The surface that the binder covers is a mostly greasy, aromatic stretch of helices and loops, edged with charged residues. It belongs to the antirestriction protein ArdA from Eubacteriales, one of a family known for mimicking DNA. No structure or effect described here has been tested at the bench; all of them are model predictions.

The target chain reads: MDAESNDYRITEMELPFAEEVDEDTTVDRLNDFYYTYESLPADLKEDYGELMCHFTSLEELHQHRHDIIHYSWCKNMADVAKHLLDNDPAFAELDERLARYFDFEAYGQYLDDNGKFIETEHGIYELP

The starting binder, a 65-residue minibinder, reads: SASSAAWYIGFIYRAALERLQKLLRESKDQDEKDELRELISSLKEFYEKYGNGDSYAEFLKKRNQ

Here is the predicted structure of the unmutated complex.
């Protein structure tokens, strides 16, 4: 991005954060929104519209950007549940024969019922 | 973030234990019963080491704080 030329160009383009701005928004304010948006992790930018359904503002999303967990390889909550099990060091000592008695669909549903998860075309996000 | 591990262990423990105990009650094969008893013992030992008593209930309290 060319910092010197981008103020004007941003004003003339459809912006992902358009709902943050109005006719009274200054150029300096637009630049602040743009830099806040651009500092988001790339995956959060790609799913910005869906993520913003769960935050009151771009600033709030940015404040919590490192508290959002993206399970990009997970297509459903059972995948998330299995991932959490596989990555917990306590379960390294679990008798591996026990795995066939675990119902990851039920465990995934429990997670979904008791947490804040959203599904996008790019996987599942866990929100704070 | 990492606080979910304790409830996860408790949830897995209770659900898996219930299923194993049901299979043990219903089994008519002594070799299967012996394996199920070993698995139940292993699961209880795991929970004793890594669980926190009623960790599902404790997790719910922590998530509401």
């Amino acid at each position: 991005m060319d910092a010197e030329s981008n103020d004007y160009r941003i004003t003339e383009m459809e912006l992902p954060f358009a709902e943050e701005v109005d006719e009274d928004t200054t150029v300096d304010r637009l630049n602040d929104f743009y830099y806040t948006y651009e500092s988001l992790p790339a995956d959060l930018k790609e799913d910005y519209g869906e993520l913003m359904c769960h935050f009151t503002s771009l600033e709030e999303l940015h404040q919590h950007r490192h508290d959002i967990i993206h399970y990009s390889w997970c297509k459903n909550m059972a995948d998330v549940a299995k991932h959490l099990l596989d990555n917990d060091p306590a379960f390294a000592e679990l008798d591996e024969r026990l795995a066939r008695y675990f119902d990851f669909e039920a465990y995934g549903q429990y997670l979904d019922d008791n947490g804040k998860f959203i599904e996008t075309e790019h996987g599942i996000y866990e929100l704070p | 973030s990492a606080s979910s591990a304790a409830w996860y262990i408790g949830f897995i423990y209770r659900a898996a234990l219930e299923r194993l105990q049901k299979l043990l009650r219903e089994s008519k094969d002594q070799d299967e019963k012996d394996e199920l008893r070993e698995l139940i013992s292993s699961l209880k030992e795991f929970y004793e080491k890594y669980g926190n008593g009623d960790s599902y209930a404790e997790f719910l309290k922590k998530r509401n704080q």

In the starting model, helix 1 of the binder runs over the target's L84, F91, F102, Y107 and Y110 with W7, Y8, I9, F11, I12 and A16, while L20 and L23 rest on the target's Y101. Helix 2 adds L39 and L43 near the target's L98, and F46 over A90, F91 and L94. Charged and polar partners sit around these: the binder's E35 with the target's R100, E38 with R97, and K49 and Y50 with E93.

What happens if the starting binder takes the swaps Y8I/R63L, one in helix 1 and one in helix 3?

The candidate is level with the start in computed binding, so the start remains the current lead. Y8 lies against the target's L84 and F91, and I8 holds no lasting contact there. Position 63 does not touch the target with either residue. The lost tyrosine contacts would suggest a penalty, so the contacts do not explain the flat result.

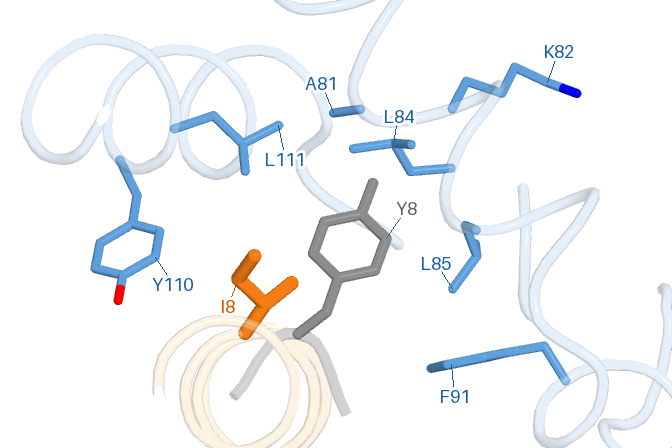
Close-up of Y8I, with the old side chain in gray, the new one in orange and target residues, including L84, F91 and Y110, in blue. Throughout, dashed lines are the polar contacts of just the one model drawn; the text follows the consensus of the predictions, so the two can differ.

Suppose Y8I returns in different company, as Y8I/F11Y/L36R. Does the binder gain or lose?

Neither: predicted binding is about the same, and the starting design stays the current lead. I8 now touches the target's Y107 instead of L84 and F91. Y11 meets A106, where F11 met Y107 and Y110. In helix 2, R36 grazes Y101 just as L36 did. Contacts have moved around without a computed gain, and the three swaps cannot be separated.

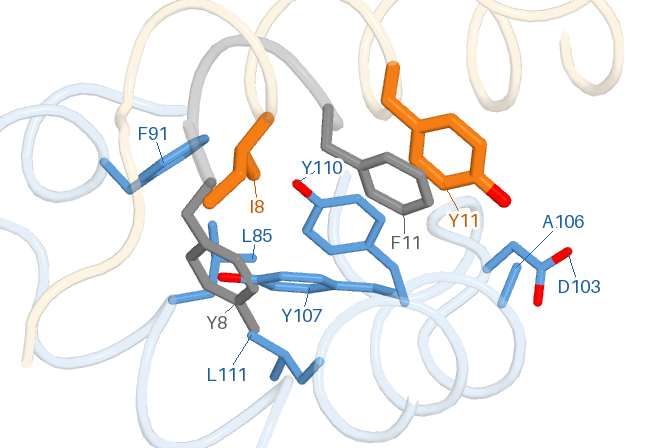
Close-up of Y8I and F11Y beside the target's F91, A106, Y107 and Y110.

Now place two phenylalanines on the same face of helix 1, Y8F/I12F. How does this candidate compare?

It is a far better predicted binder and becomes the current lead. F8 keeps the target's L84 and F91 and adds L85 and Y107. F12 gives up the backbone hydrogen bond that I12 made to Y107, and the contact with F91, but reaches D103 and F104 while keeping F102 and Y107. Elsewhere, the binder's W7 gains a hydrogen bond to Y110. A likely reason is that two nonpolar aromatic rings suit this greasy, aromatic surface, though the pair was tried together and neither swap can claim the gain.

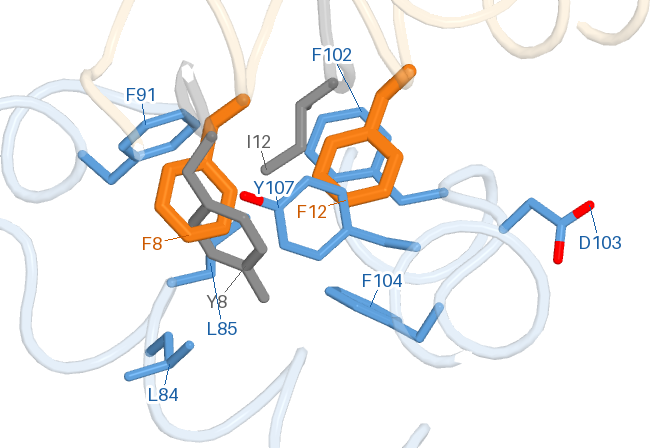
Close-up of Y8F and I12F with the target's L84, L85, F91, F102 and Y107.

Near the start of helix 1, S4 only grazes the target's D88. What does S4R do to the current lead?

Computed binding goes down, and the swap is not kept. R4 does find partners, a salt bridge with the target's E126 and a contact with L111. But the whole pose shifts: F12 loses D103 and F104 while gaining L94, and F11 loses Y110. Perhaps one new charge pair does not repay the disturbed aromatic contacts.

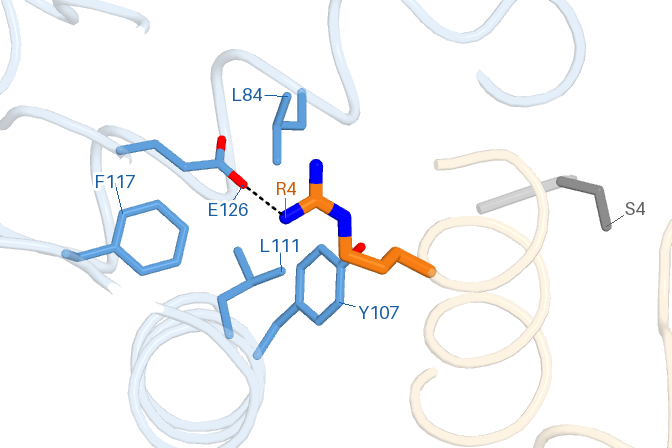
Close-up of S4R, with the old binder laid onto the new pose, near the target's L111, F117 and E126.

Two tyrosines come next, both in helix 1: F11Y/R19Y. Better or worse than the current lead?

By the score the candidate is far inferior, and the lead stands. Y11 keeps the target's Y107 and Y110 but loses A106, and Y19 still rests on Y101 as R19 did. The pose shifts, costing F12 its contacts with D103 and F104 and A16 its contact with Y101. These losses look modest beside so large a drop, and nothing shows which tyrosine is responsible.

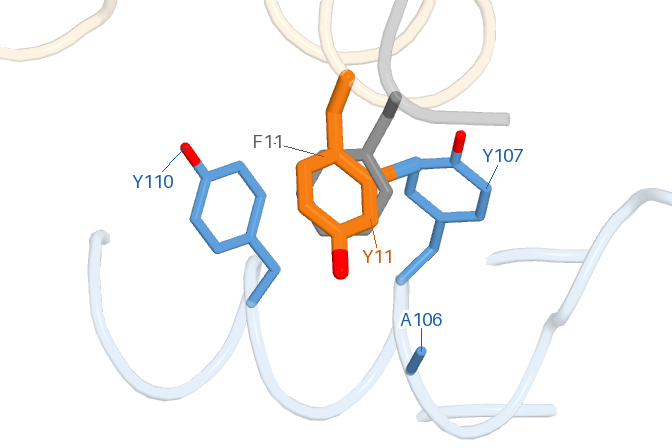
Close-up of F11Y with the target's A106, Y107 and Y110.

F11Y comes back, this time with two swaps in helix 2: F11Y/F46W/Y50V. What is the result?

This candidate is a better predicted binder and becomes the current lead. W46 keeps the target's F91, E93 and L94, and its side chain now hydrogen-bonds to the backbone of A90. V50 stays on A90 but gives up the tyrosine's hydrogen bond to E93. Y11 sits on F102 and Y107. With the pose shifted, F8 gains F102, I9 gains A90 and F12 gains F91, though F12 loses Y107, D103 and F104. Tryptophan's larger ring and its ability to hydrogen-bond plausibly help, but the three swaps share the credit.

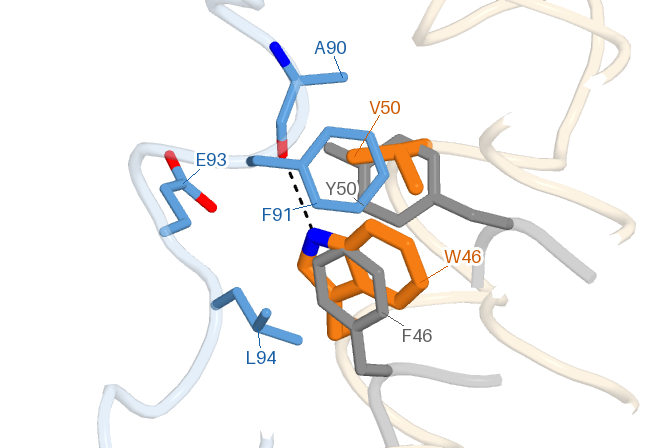
Close-up of F46W and Y50V with the target's A90, F91, E93 and L94.

F8 now touches the target's L84, L85, F91, F102 and Y107. Can a flexible, nonaromatic side chain stand in for it, as F8M?

Computed binding goes down, so F8 stays. M8 keeps four of the five contacts, losing F102 and picking up D88. The swap is alone here, so the drop belongs to it. Methionine is greasy but has no ring, which may matter beside the target's aromatic residues.

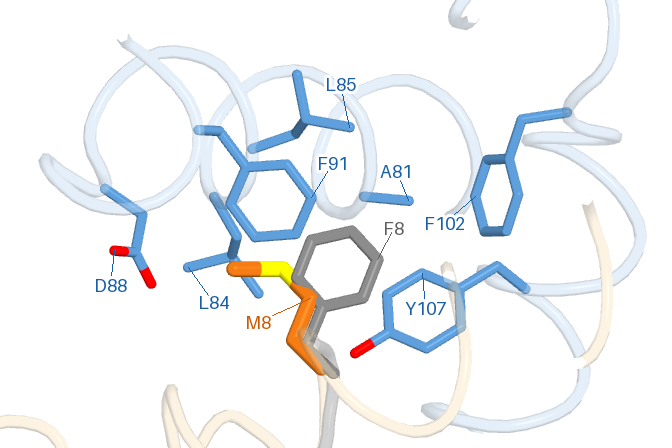
Close-up of F8M with the target's L84, L85, D88, F91, F102 and Y107.

What does a slightly larger side chain do near the start of helix 1, in A5V?

It makes a poorer predicted binder, and the lead is unchanged. Both A5 and V5 merely graze the target's D88. The binder's E35 even gains a salt bridge with R97. The interface contacts therefore give no reason for the decline.

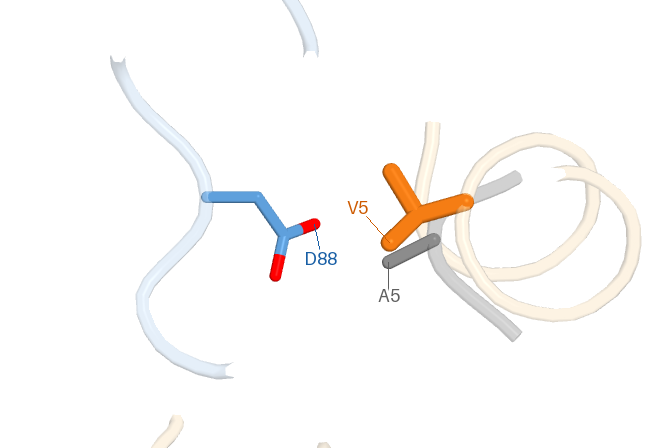
Close-up of A5V beside the target's D88.

Take S3R/W46Q, which puts a charge in the loop before helix 1 and an amide in place of the tryptophan. Where does it land?

Far below the current lead in predicted binding, so neither swap is carried forward. R3 reaches the target's L84. Q46 only skims F91, E93 and L94, and the hydrogen bond to A90's backbone is gone. The pose shifts too, and F8 loses L85, F91 and F102. A small polar side chain is probably a weak replacement for tryptophan on this greasy patch, although S3R may also contribute.

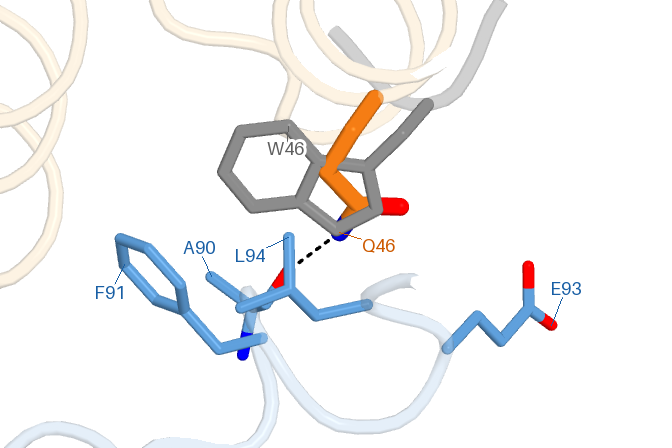
Close-up of W46Q with the target's A90, F91, E93 and L94.

How does the lead respond to R19Y/E35R, one swap on each of the first two helices?

Computed binding drops sharply, and the lead holds. Y19 rests on the target's Y101, as R19 did. E35 lightly touched R97, whereas R35 has no lasting contact, as might be expected when two positive charges face each other. The pose also moves, with F8 losing L84, I9 losing A90 and Y11 losing F102. The two swaps are not separated.

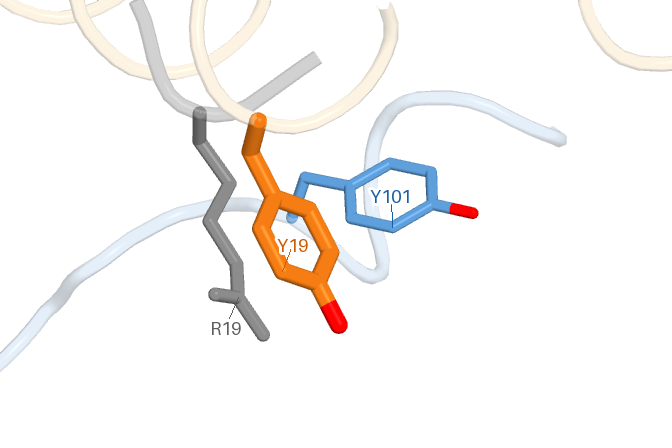
Close-up of R19Y beside the target's Y101.

Further along helix 1, L23 also leans on the target's Y101. Does L23Y change the balance?

Hardly: the candidate is on a par with the lead, which is retained. Y23 keeps the contact with Y101. New salt bridges appear from the binder's R19 to the target's D103 and from E35 to R97, yet they bring no computed gain. Leucine and tyrosine may simply serve about equally well against this aromatic neighbor.

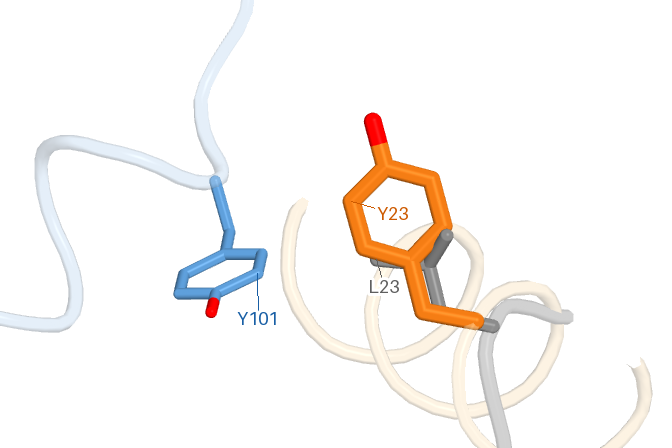
Close-up of L23Y beside the target's Y101.

What if three greasy positions change at once, L20S/L36D/W46I?

The candidate is much inferior by the score, and the lead stays in place. Before the swaps, L20 rests on the target's Y101, L36 grazes it, and W46 covers F91, E93 and L94 while hydrogen-bonding to A90's backbone. Afterwards the model cannot place the binder reliably, so no new contacts can be read. Polar side chains replacing two leucines may well weaken a greasy contact surface, but the share of each swap is unknown.

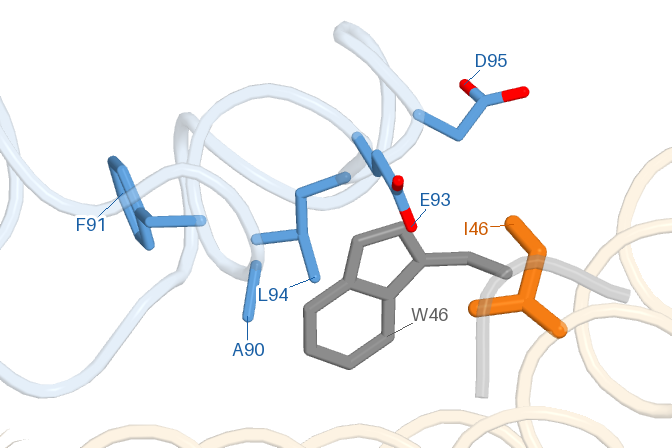
Close-up of W46I with the target's A90, F91, E93, L94 and D95.

Position 19 returns, now with a branched greasy side chain and no companion: R19I. Which way does it go?

Predicted binding stays essentially where it was, and R19 is kept. I19 still lies on the target's Y101. Around it, Y11 trades F102 for D103, with a hydrogen bond to D103, while F8 loses L84 and I9 loses A90. The preserved contact with Y101 may be why the charge is not missed.

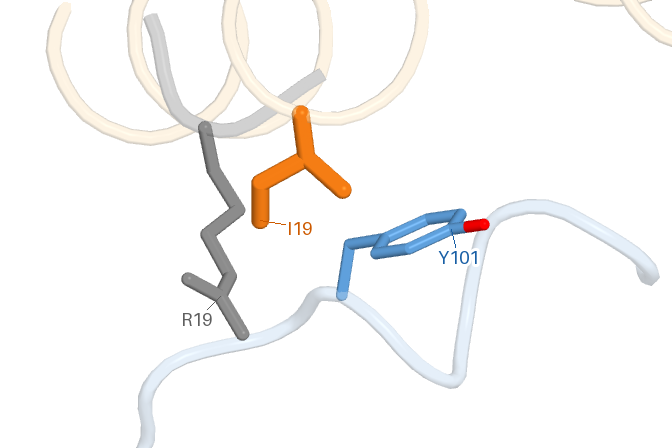
Close-up of R19I beside the target's Y101.

Consider A16I/L36I/L39F, which reshapes greasy side chains on both helices. What follows?

It is a far poorer predicted binder, and none of the three is adopted. I16 touches the target's Y101 and F102, where A16 only grazed Y101. F39 keeps the leucine's contacts with R97, L98 and Y101. I36 loses its slight touch on Y101, and the binder's E38 loses its salt bridge with R97. These changes do not account for so large a fall, nor do they single out a culprit.

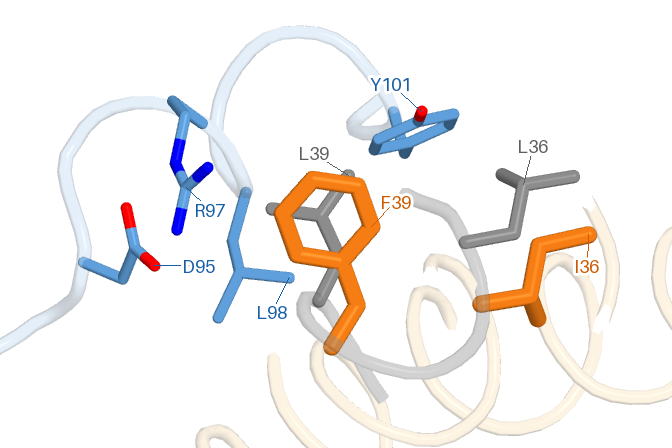
Close-up of L36I and L39F with the target's D95, R97, L98 and Y101.

And if position 16 changes alone, to a smaller branched side chain, A16V?

Computed binding goes up, and the candidate becomes the current lead. V16 rests on the target's Y101 and F102, where alanine merely brushed Y101. With no other swap present, the gain is its own. Valine probably offers more greasy surface to these two aromatic residues.

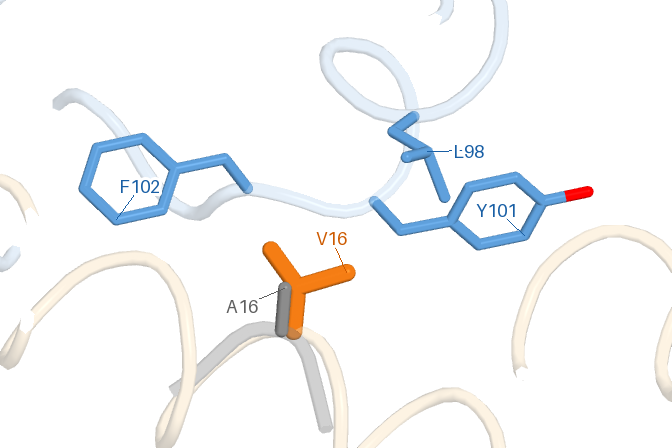
Close-up of A16V with the target's L98, Y101 and F102.

F8M gets another hearing, paired with a helix 2 swap: F8M/L39F. Does it fare as before?

Not quite: this time the candidate ties with the current lead, which is kept. M8 retains all five of the phenylalanine's target contacts, including F102, and F39 retains R97, L98 and Y101. The binder's E38 loses its salt bridge with R97, and S42 its hydrogen bond to D95. Keeping the greasy contacts may offset those polar losses, but the pairing hides what each swap does.

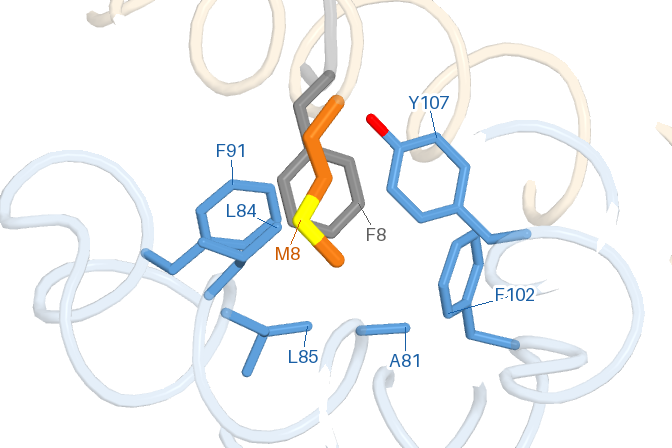
Close-up of F8M with the target's L84, L85, F91, F102 and Y107.

What becomes of the lead with W46V/K49D/F59L, spread over helices 2 and 3?

Its computed binding falls steeply, and all three swaps are dropped. V46 only skims the target's A90 and L94, without the tryptophan's hydrogen bond. K49 grazed E93, but D49 does not hold on to it. L59 gains A90, while F8 loses L84 and A15 loses F102. The small valine likely covers too little of the patch under W46, though the other two swaps may share the blame.

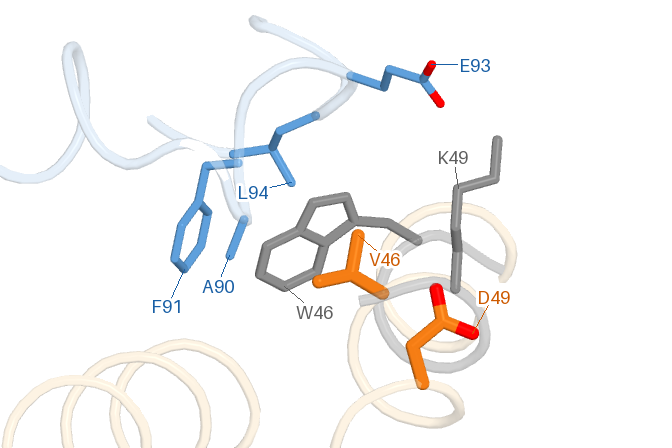
Close-up of W46V and K49D with the target's A90, F91, E93 and L94.

Last, S4R is tried again, on a lead that now carries Y11, V16, W46 and V50. Is the answer the same?

No: here it is a better predicted binder, and it becomes the current lead. S4 has no lasting target contact in this model, and R4 forms a salt bridge with E126. Opposite charges explain the attraction, and this time no loss of other contacts accompanies it. The same swap was poorer on the earlier lead, so its value appears to depend on the surrounding pose.

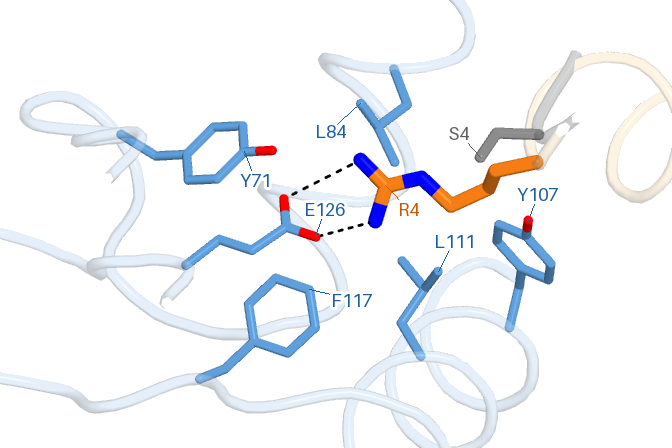
Close-up of S4R with the target's Y71, L111, F117 and E126.

The best design overall is therefore the start with S4R/Y8F/F11Y/I12F/A16V/F46W/Y50V, and it is a far better predicted binder than the start: SASRAAWFIGYFYRAVLERLQKLLRESKDQDEKDELRELISSLKEWYEKVGNGDSYAEFLKKRNQ

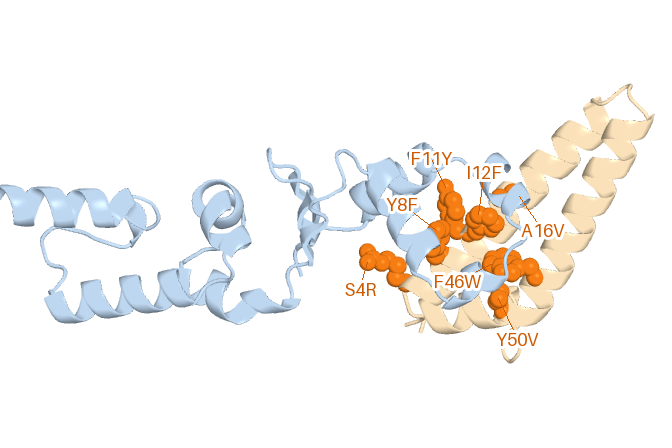
The whole final complex, with the target in pale blue, the binder in pale orange and the side chains that differ from the start as orange spheres.

What does this target want from a binder? The predictions favor a greasy, largely aromatic face on helix 1. Phenylalanine at 8 and 12 covers the target's L84, L85, F91, L94, L98 and F102, with F8 also reaching Y107. The two arrived together, so their shares are unknown. Methionine at 8 is poorer alone and level in one pairing, and isoleucine there brings no gain. Valine at 16 is the clearest small improvement, fitting against Y101 and F102; isoleucine was seen only in a failing trio, so it remains unresolved.

On helix 2, the predictions favor tryptophan at 46, over A90, F91, E93 and L94. Glutamine, isoleucine and valine there all belong to much poorer candidates, always with companions, so the warning is strong but not proven. L39 and L43 supply greasy contact near L98, and phenylalanine at 39 has shown no gain.

Around Y101, the binder has some freedom: R19I and L23Y change little. R19Y is best treated with caution, since both candidates carrying it fall far, though never by that swap alone.

Charges work best at the rim and matched to their partners: R4 with E126, E38 with R97. Even so, a new salt bridge is no guarantee of a gain, as the first S4R shows. The predictions advise against trading the greasy core for small or polar side chains, and against enlarging A5, even where the contacts do not say why.